Interviewer: Which surface does the binder cover? The target is a metal binding domain-containing protein from Alphaproteobacteria, possibly just one domain of it.

Target: MLKALSKAAFDRDVGRIDVRSARMRGWTILEANYPILDVLFDHAAAAPLRLRFRCDDWDEVPPSIELLNREGHHLTTAPPNVGNVFHPGGHPSTGRPFVCMRGAREFHTHPSHTTELWDNYRGQSGMDLGGIVFQLWQAWKRSVG

Starting minibinder, 63 residues: NNKYFKFFKANPEELYRFFKTITSDPEALRDLAKEVLGLDEDEDVSEEEFEEFLEALLEFFRQ

Co-folded model of the target and the binder:
């Protein structure tokens, strides 16, 4: 994939995010420089959740989504797990908790999901970068209250 | 055929998708020119090179 194409798709998707609405909901963009999109989920009743998206070859390849603490260290314990989106088991590639949701590289490359091709979801409503963040936010927010 | 046309002919679908993705953003076009020219991250496309790239691009799509 051309890097310029991937960067253009990244910049388009990030530019579509309504930053004011995100802040009102309780999440913020910490960094948005291709290929990295870092977001922070905040709620008074829970430890904050930082998500680092690695968007190399986006959108032919779904982002890799790392679960981090506020300081940027990998989580060893899954965040609250409503709907099994934040899987507590070790991913075969990393040994860490991971995002088990359509739109995450960790989901589509997991041996249990080899028939869940990213191409079946790419370009659909809610499967741009902002849509993926929003779905993760909803799953996390339901869990923390 | 110039060096730009060789690149454009090798990547026709990605080039089409690139233009469907952007809206004539000069920064995005400079990113593409940089990639076509094989320049490093810290190198800049000269104004002369960028003008040549744009002319080649327009000529390619006229065909």

Designer: Mainly the target's N-terminus and adjoining helix, from M1 to R12, plus nearby loops carrying D59, E60 and R122. The binder's first two helices lie across this patch. All structures and binding effects here are computed, not measured.

Interviewer: Suppose P12->A were introduced into the binder. What would happen to binding?

Designer: It would likely improve, so this mutant becomes the incumbent, our best design so far. Neither side chain steadily touches the target. Alanine suits a helix better than proline, which may explain why the first helix's contacts shift: binder L15 now meets target L5 and binder F18 reaches target M1, while binder E14 and R17 leave that leucine.

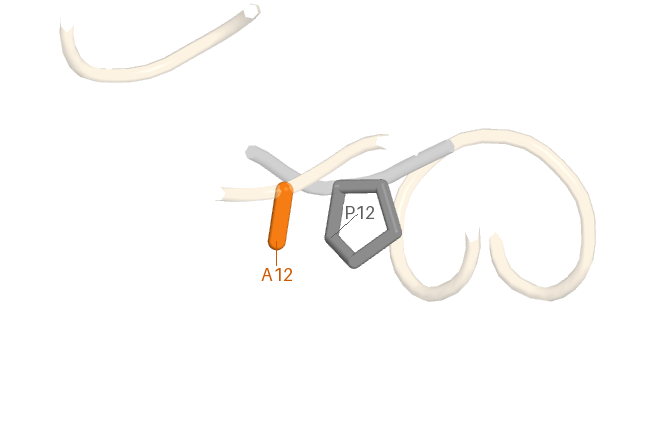
P12->A, with no target residue near enough to draw; close-ups show old side chains in gray, new ones in orange and target residues in blue. Only one of the repeated predictions is pictured each time, with dashes for its possible hydrogen bonds; the text goes by what most predictions agree on, which may be fewer bonds.

Interviewer: Is I22->F expected to increase affinity?

Designer: No, a large decrease is expected. Isoleucine rests against target L5, and phenylalanine also reaches A8, A9 and R12. But binder L15 loses target L5, and binder R17 loses its salt bridge to target D59. The bulkier ring probably disturbs its neighbors' fit.

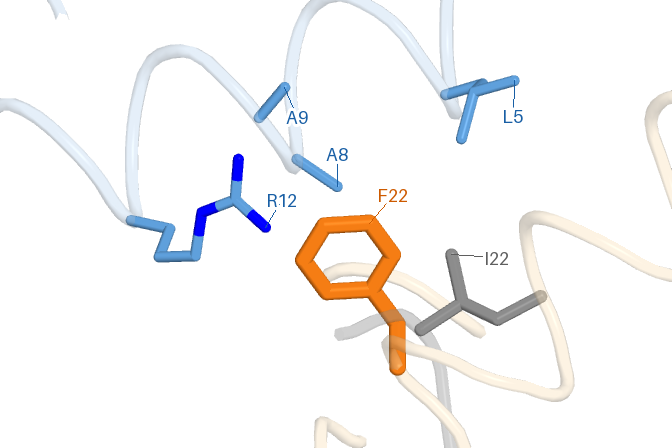
I22->F beside target L5, A8, A9 and R12.

Interviewer: Do E14->Q, F18->Y and T21->V together bring stronger binding than the incumbent's?

Designer: Yes, stronger binding is predicted. Glutamine removes a negative charge near target E60 and hydrogen-bonds to the target's L2 backbone. Tyrosine keeps the ring's contacts with target M1, L5 and A9, adding hydrogen bonds to D59 and R122. Valine, like threonine, touches target A8 and R12. Binder R17 loses its bridge to target D59. No single substitution can claim the gain, but all three join P12->A in the new incumbent.

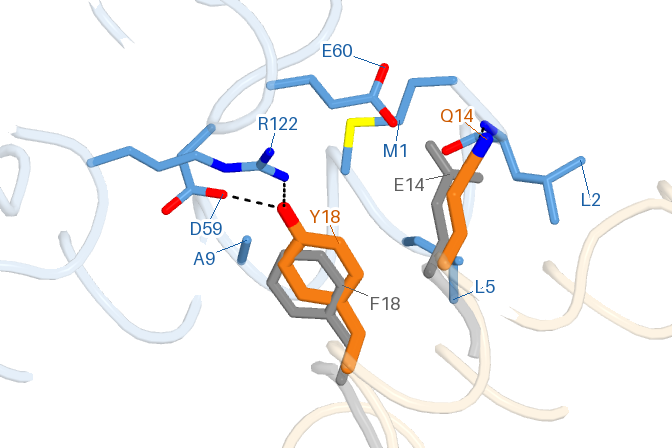
F18->Y and E14->Q among target M1, L2, L5, A9, D59, E60 and R122.

Interviewer: If the binder carried F7->T, Q14->E and L15->D, would binding get stronger?

Designer: No, it is predicted to weaken greatly, and the mutant cannot be placed reliably on the target. In the incumbent, binder F7 and L15 cover target L2 and L5. Polar replacements suit those leucines poorly, and glutamate would restore the charge near target E60. Any of these could contribute.

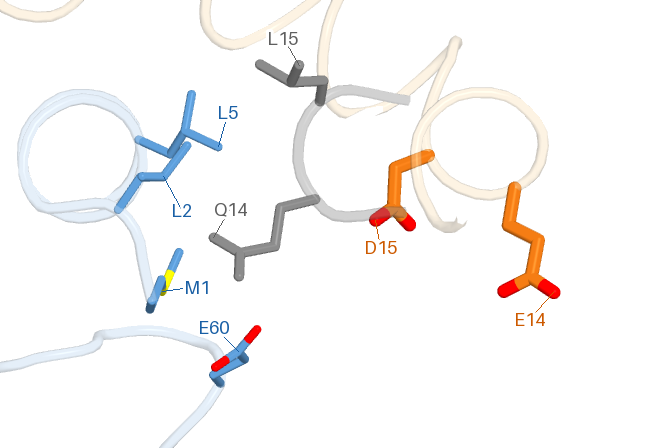
Q14->E and L15->D overlaid on the incumbent's pose, near target M1, L2, L5 and E60.

Interviewer: Suppose we introduced Y18->F, L32->R and E35->Q. What then?

Designer: Binding would probably be much weaker, with no trustworthy arrangement of the complex. Phenylalanine lacks the hydroxyl that bonds to target D59 and R122. Arginine puts a charge where leucine touched target A4. Glutamine neutralizes the carboxylate that accepted hydrogen bonds from the target's K3 and A4 backbone.

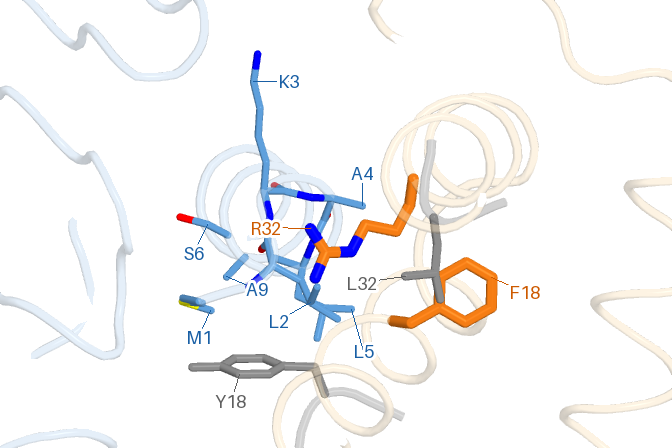
Y18->F and L32->R overlaid on the incumbent's pose, near target M1, K3, A4, L5 and A9.

Interviewer: Are N11->M, L15->M and I22->R expected to raise affinity?

Designer: No, a steep drop is expected, and the binder's position becomes uncertain. Its N11 touched target L2, while its L15 and I22 shared target L5. Longer side chains may not fit, and arginine would bring positive charge toward target R12.

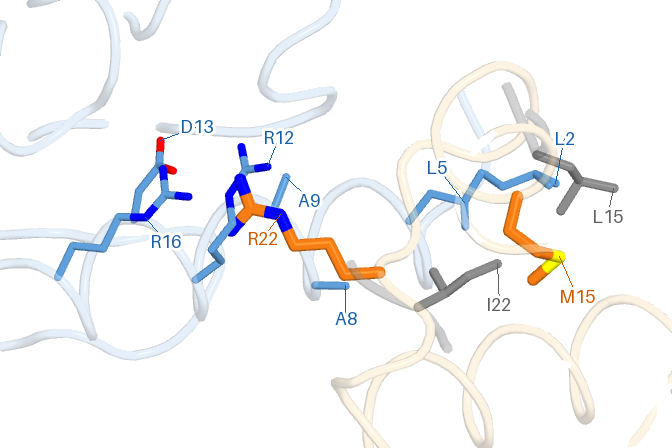
L15->M and I22->R overlaid on the incumbent's pose, near target L2, L5, A8, A9 and R12.

Interviewer: Does combining Y18->F, E27->K and D31->R strengthen binding?

Designer: No, predicted binding weakens sharply. The ring keeps its nonpolar contacts but loses the hydrogen bonds to target D59 and R122. Binder E27's salt bridge with target K7 disappears, and the new arginine sits beside that lysine, where aspartate had touched target A4. Binder R17 regains target D59, apparently without compensating.

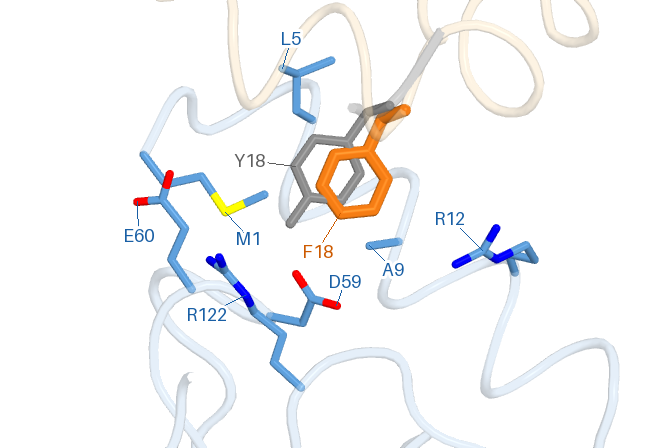
Y18->F beside target M1, L5, A9, D59 and R122.

Interviewer: If the binder carried F5->S, would it bind more tightly?

Designer: No, predicted binding stays about the same. Neither residue makes lasting contact with the target, which probably explains why so different a side chain is tolerated. The incumbent keeps F5.

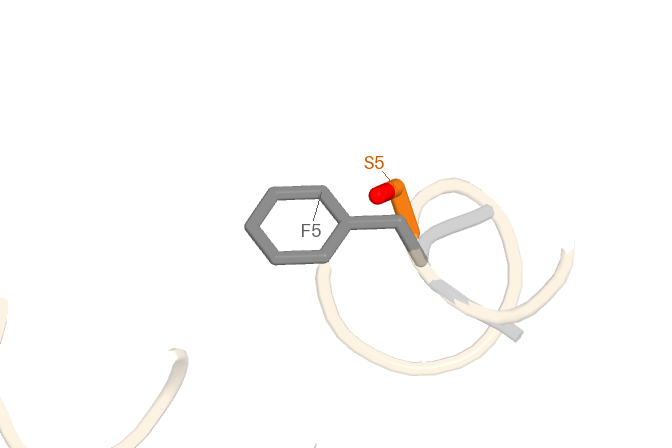
F5->S, with no target residue near enough to draw.

Interviewer: Suppose R17->K, E27->A and E35->V were introduced. What would happen?

Designer: Binding would probably weaken greatly. Lysine gains a salt bridge with target E60 while staying near R122. However, alanine gives up the bridge to target K7, and valine loses glutamate's contacts with target L2 and K3 and its backbone hydrogen bonds. Those losses plausibly outweigh the gain.

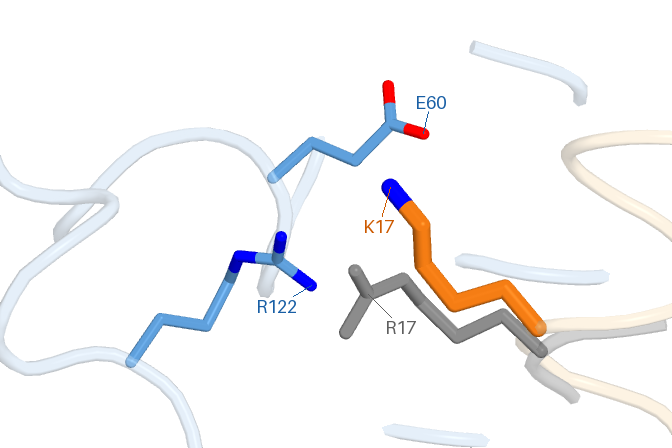
R17->K beside target E60 and R122.

Interviewer: Is an increase in affinity expected from F7->I, L15->G and E41->D?

Designer: No, a large decrease is expected, with no dependable docking. Isoleucine replaces the ring against target L2, and aspartate shortens the acid paired with target K3. Glycine removes a side chain from target L5 and tends to destabilize helices, making it a plausible suspect.

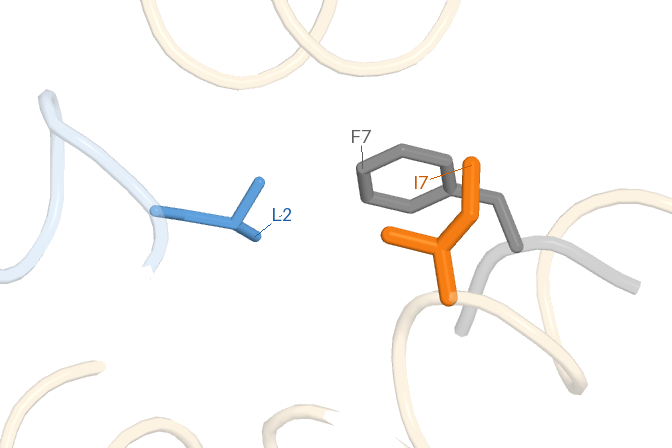
F7->I overlaid on the incumbent's pose, beside target L2.

Interviewer: Does R17->Y bring stronger binding?

Designer: No, predicted binding roughly matches the incumbent's, so R17 stays. Tyrosine lies against target R122 as arginine did, without the like charge. That repulsion seems to cost little.

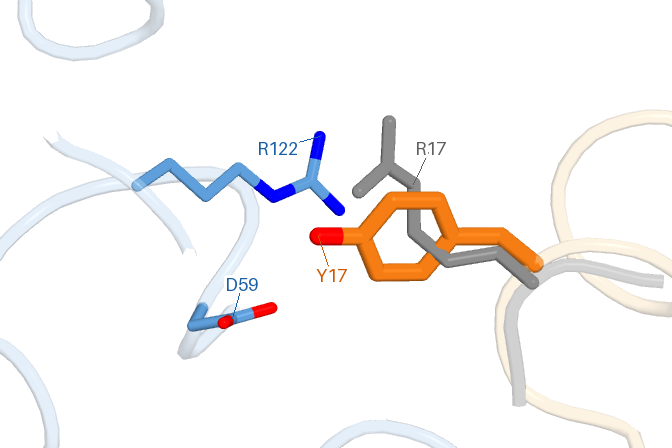
R17->Y beside target D59 and R122.

Interviewer: If the binder carried E41->D alone, would binding strengthen?

Designer: No, it is predicted to stay about level, and E41 remains. Either acid in this binder loop forms the salt bridge with target K3. This suggests the earlier loss with F7->I and L15->G arose mainly from one or both of those substitutions.

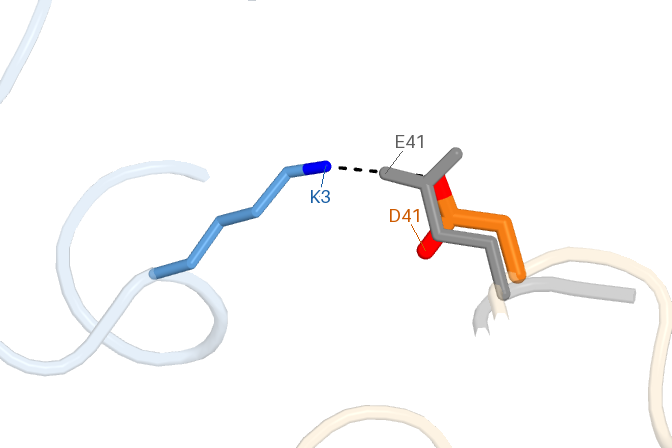
E41->D beside target K3.

Interviewer: Suppose N11->S were introduced. How would binding respond?

Designer: It would probably weaken. Asparagine rests against target L2, whereas the shorter serine only grazes it, so reach appears to matter. Binder E27 also loses its bridge to target K7, for reasons the contacts don't reveal.

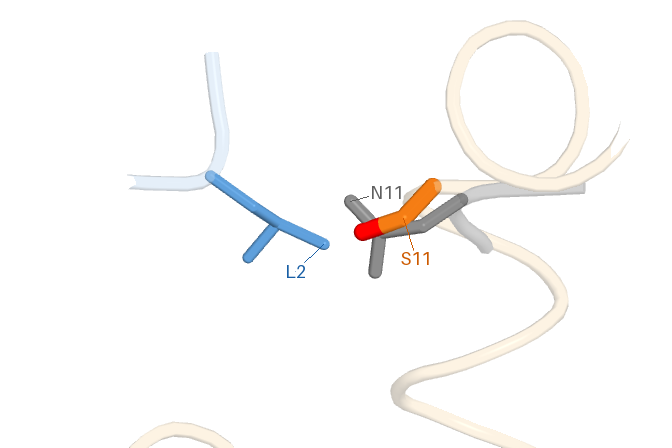
N11->S beside target L2.

Interviewer: Are Q14->A, D31->Q and E35->V expected to increase affinity?

Designer: No, a large fall is expected, and no convincing binding geometry emerges. Alanine and valine cannot supply the side-chain hydrogen bonds that held the target's backbone at L2, K3 and A4. Glutamine also replaces the aspartate touching target A4, so the causes are entangled.

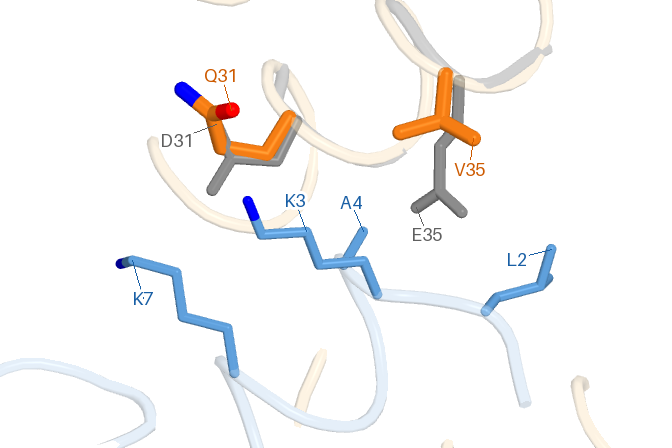
E35->V and D31->Q overlaid on the incumbent's pose, near target L2, K3, A4 and K7.

Interviewer: Do D25->E, D31->T and L32->V bring tighter binding?

Designer: No, predicted binding is far weaker. Glutamate meets target R12, where aspartate sat near the like-charged D11, and positions 31 and 32 still touch target A4. Yet binder Y18 loses its hydrogen bond to target R122, and binder E27 its bridge to target K7. Threonine and valine, both branched near the backbone and less suited to helices, may shift the second helix.

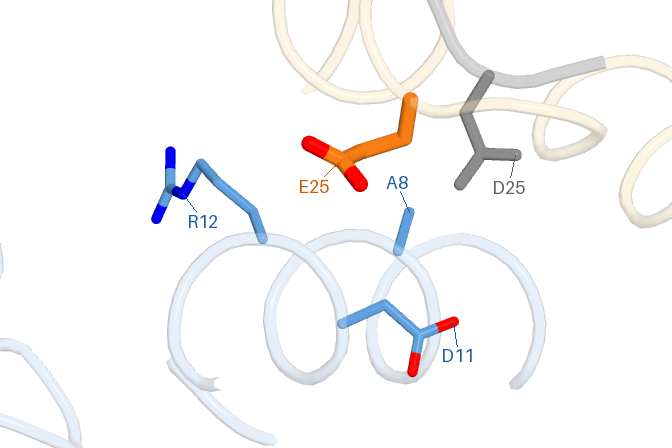
D25->E beside target A8, D11 and R12.

Interviewer: If the binder carried R17->K, Y18->F and E41->Y, would binding get stronger?

Designer: No, it is predicted to weaken greatly. Lysine stays near target R122 but no longer rests on it. Phenylalanine keeps target M1 and L5, losing A9 and the bonds to D59 and R122. Tyrosine at 41 trades the salt bridge with target K3 for simple contact and a hydrogen bond to the A4 backbone.

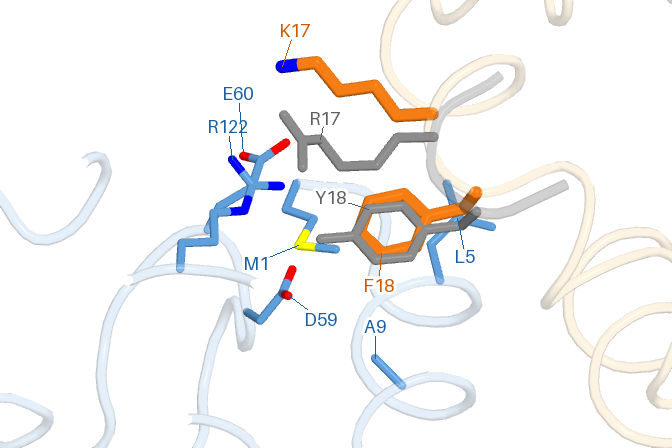
Y18->F and R17->K among target M1, L5, A9, D59, E60 and R122.

Interviewer: Which design comes out best overall?

Designer: The one carrying P12->A, E14->Q, F18->Y and T21->V. Its predicted binding is far better than the starting design's, and its interface is modelled with confidence.

Final sequence: NNKYFKFFKANAEQLYRYFKVITSDPEALRDLAKEVLGLDEDEDVSEEEFEEFLEALLEFFRQ

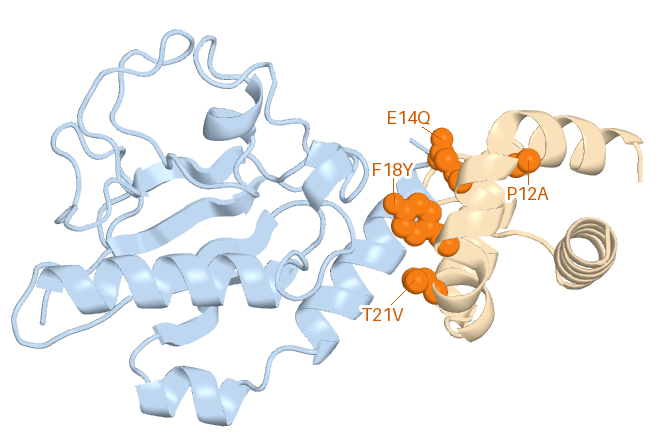
The final complex, with the target pale blue, the binder pale orange and side chains that differ from the start as orange spheres.

Interviewer: What does this target want from a binder?

Designer: The predictions favor close-fitting cover for its exposed leucines: binder F7 and N11 on target L2, and binder L15 and I22 on target L5. Binder V21 meets target A8 and R12, and binder L32 meets target A4, while alanine beats proline at position 12.

Around that core, they favor binder Q14 and E35 bonding to the target's N-terminal backbone, binder Y18 reaching target D59 and R122, and acids at 27 and 41 facing target K7 and K3. Every mutant that replaces binder L15, Y18 or E35 fares far worse, though always with other substitutions present.

There is latitude for serine at binder position 5, tyrosine at 17 and aspartate at 41. The predictions argue against a bulky ring at 22 or shrinking 11 to serine and, less directly, against charges on the target's leucines or positive residues facing its K7.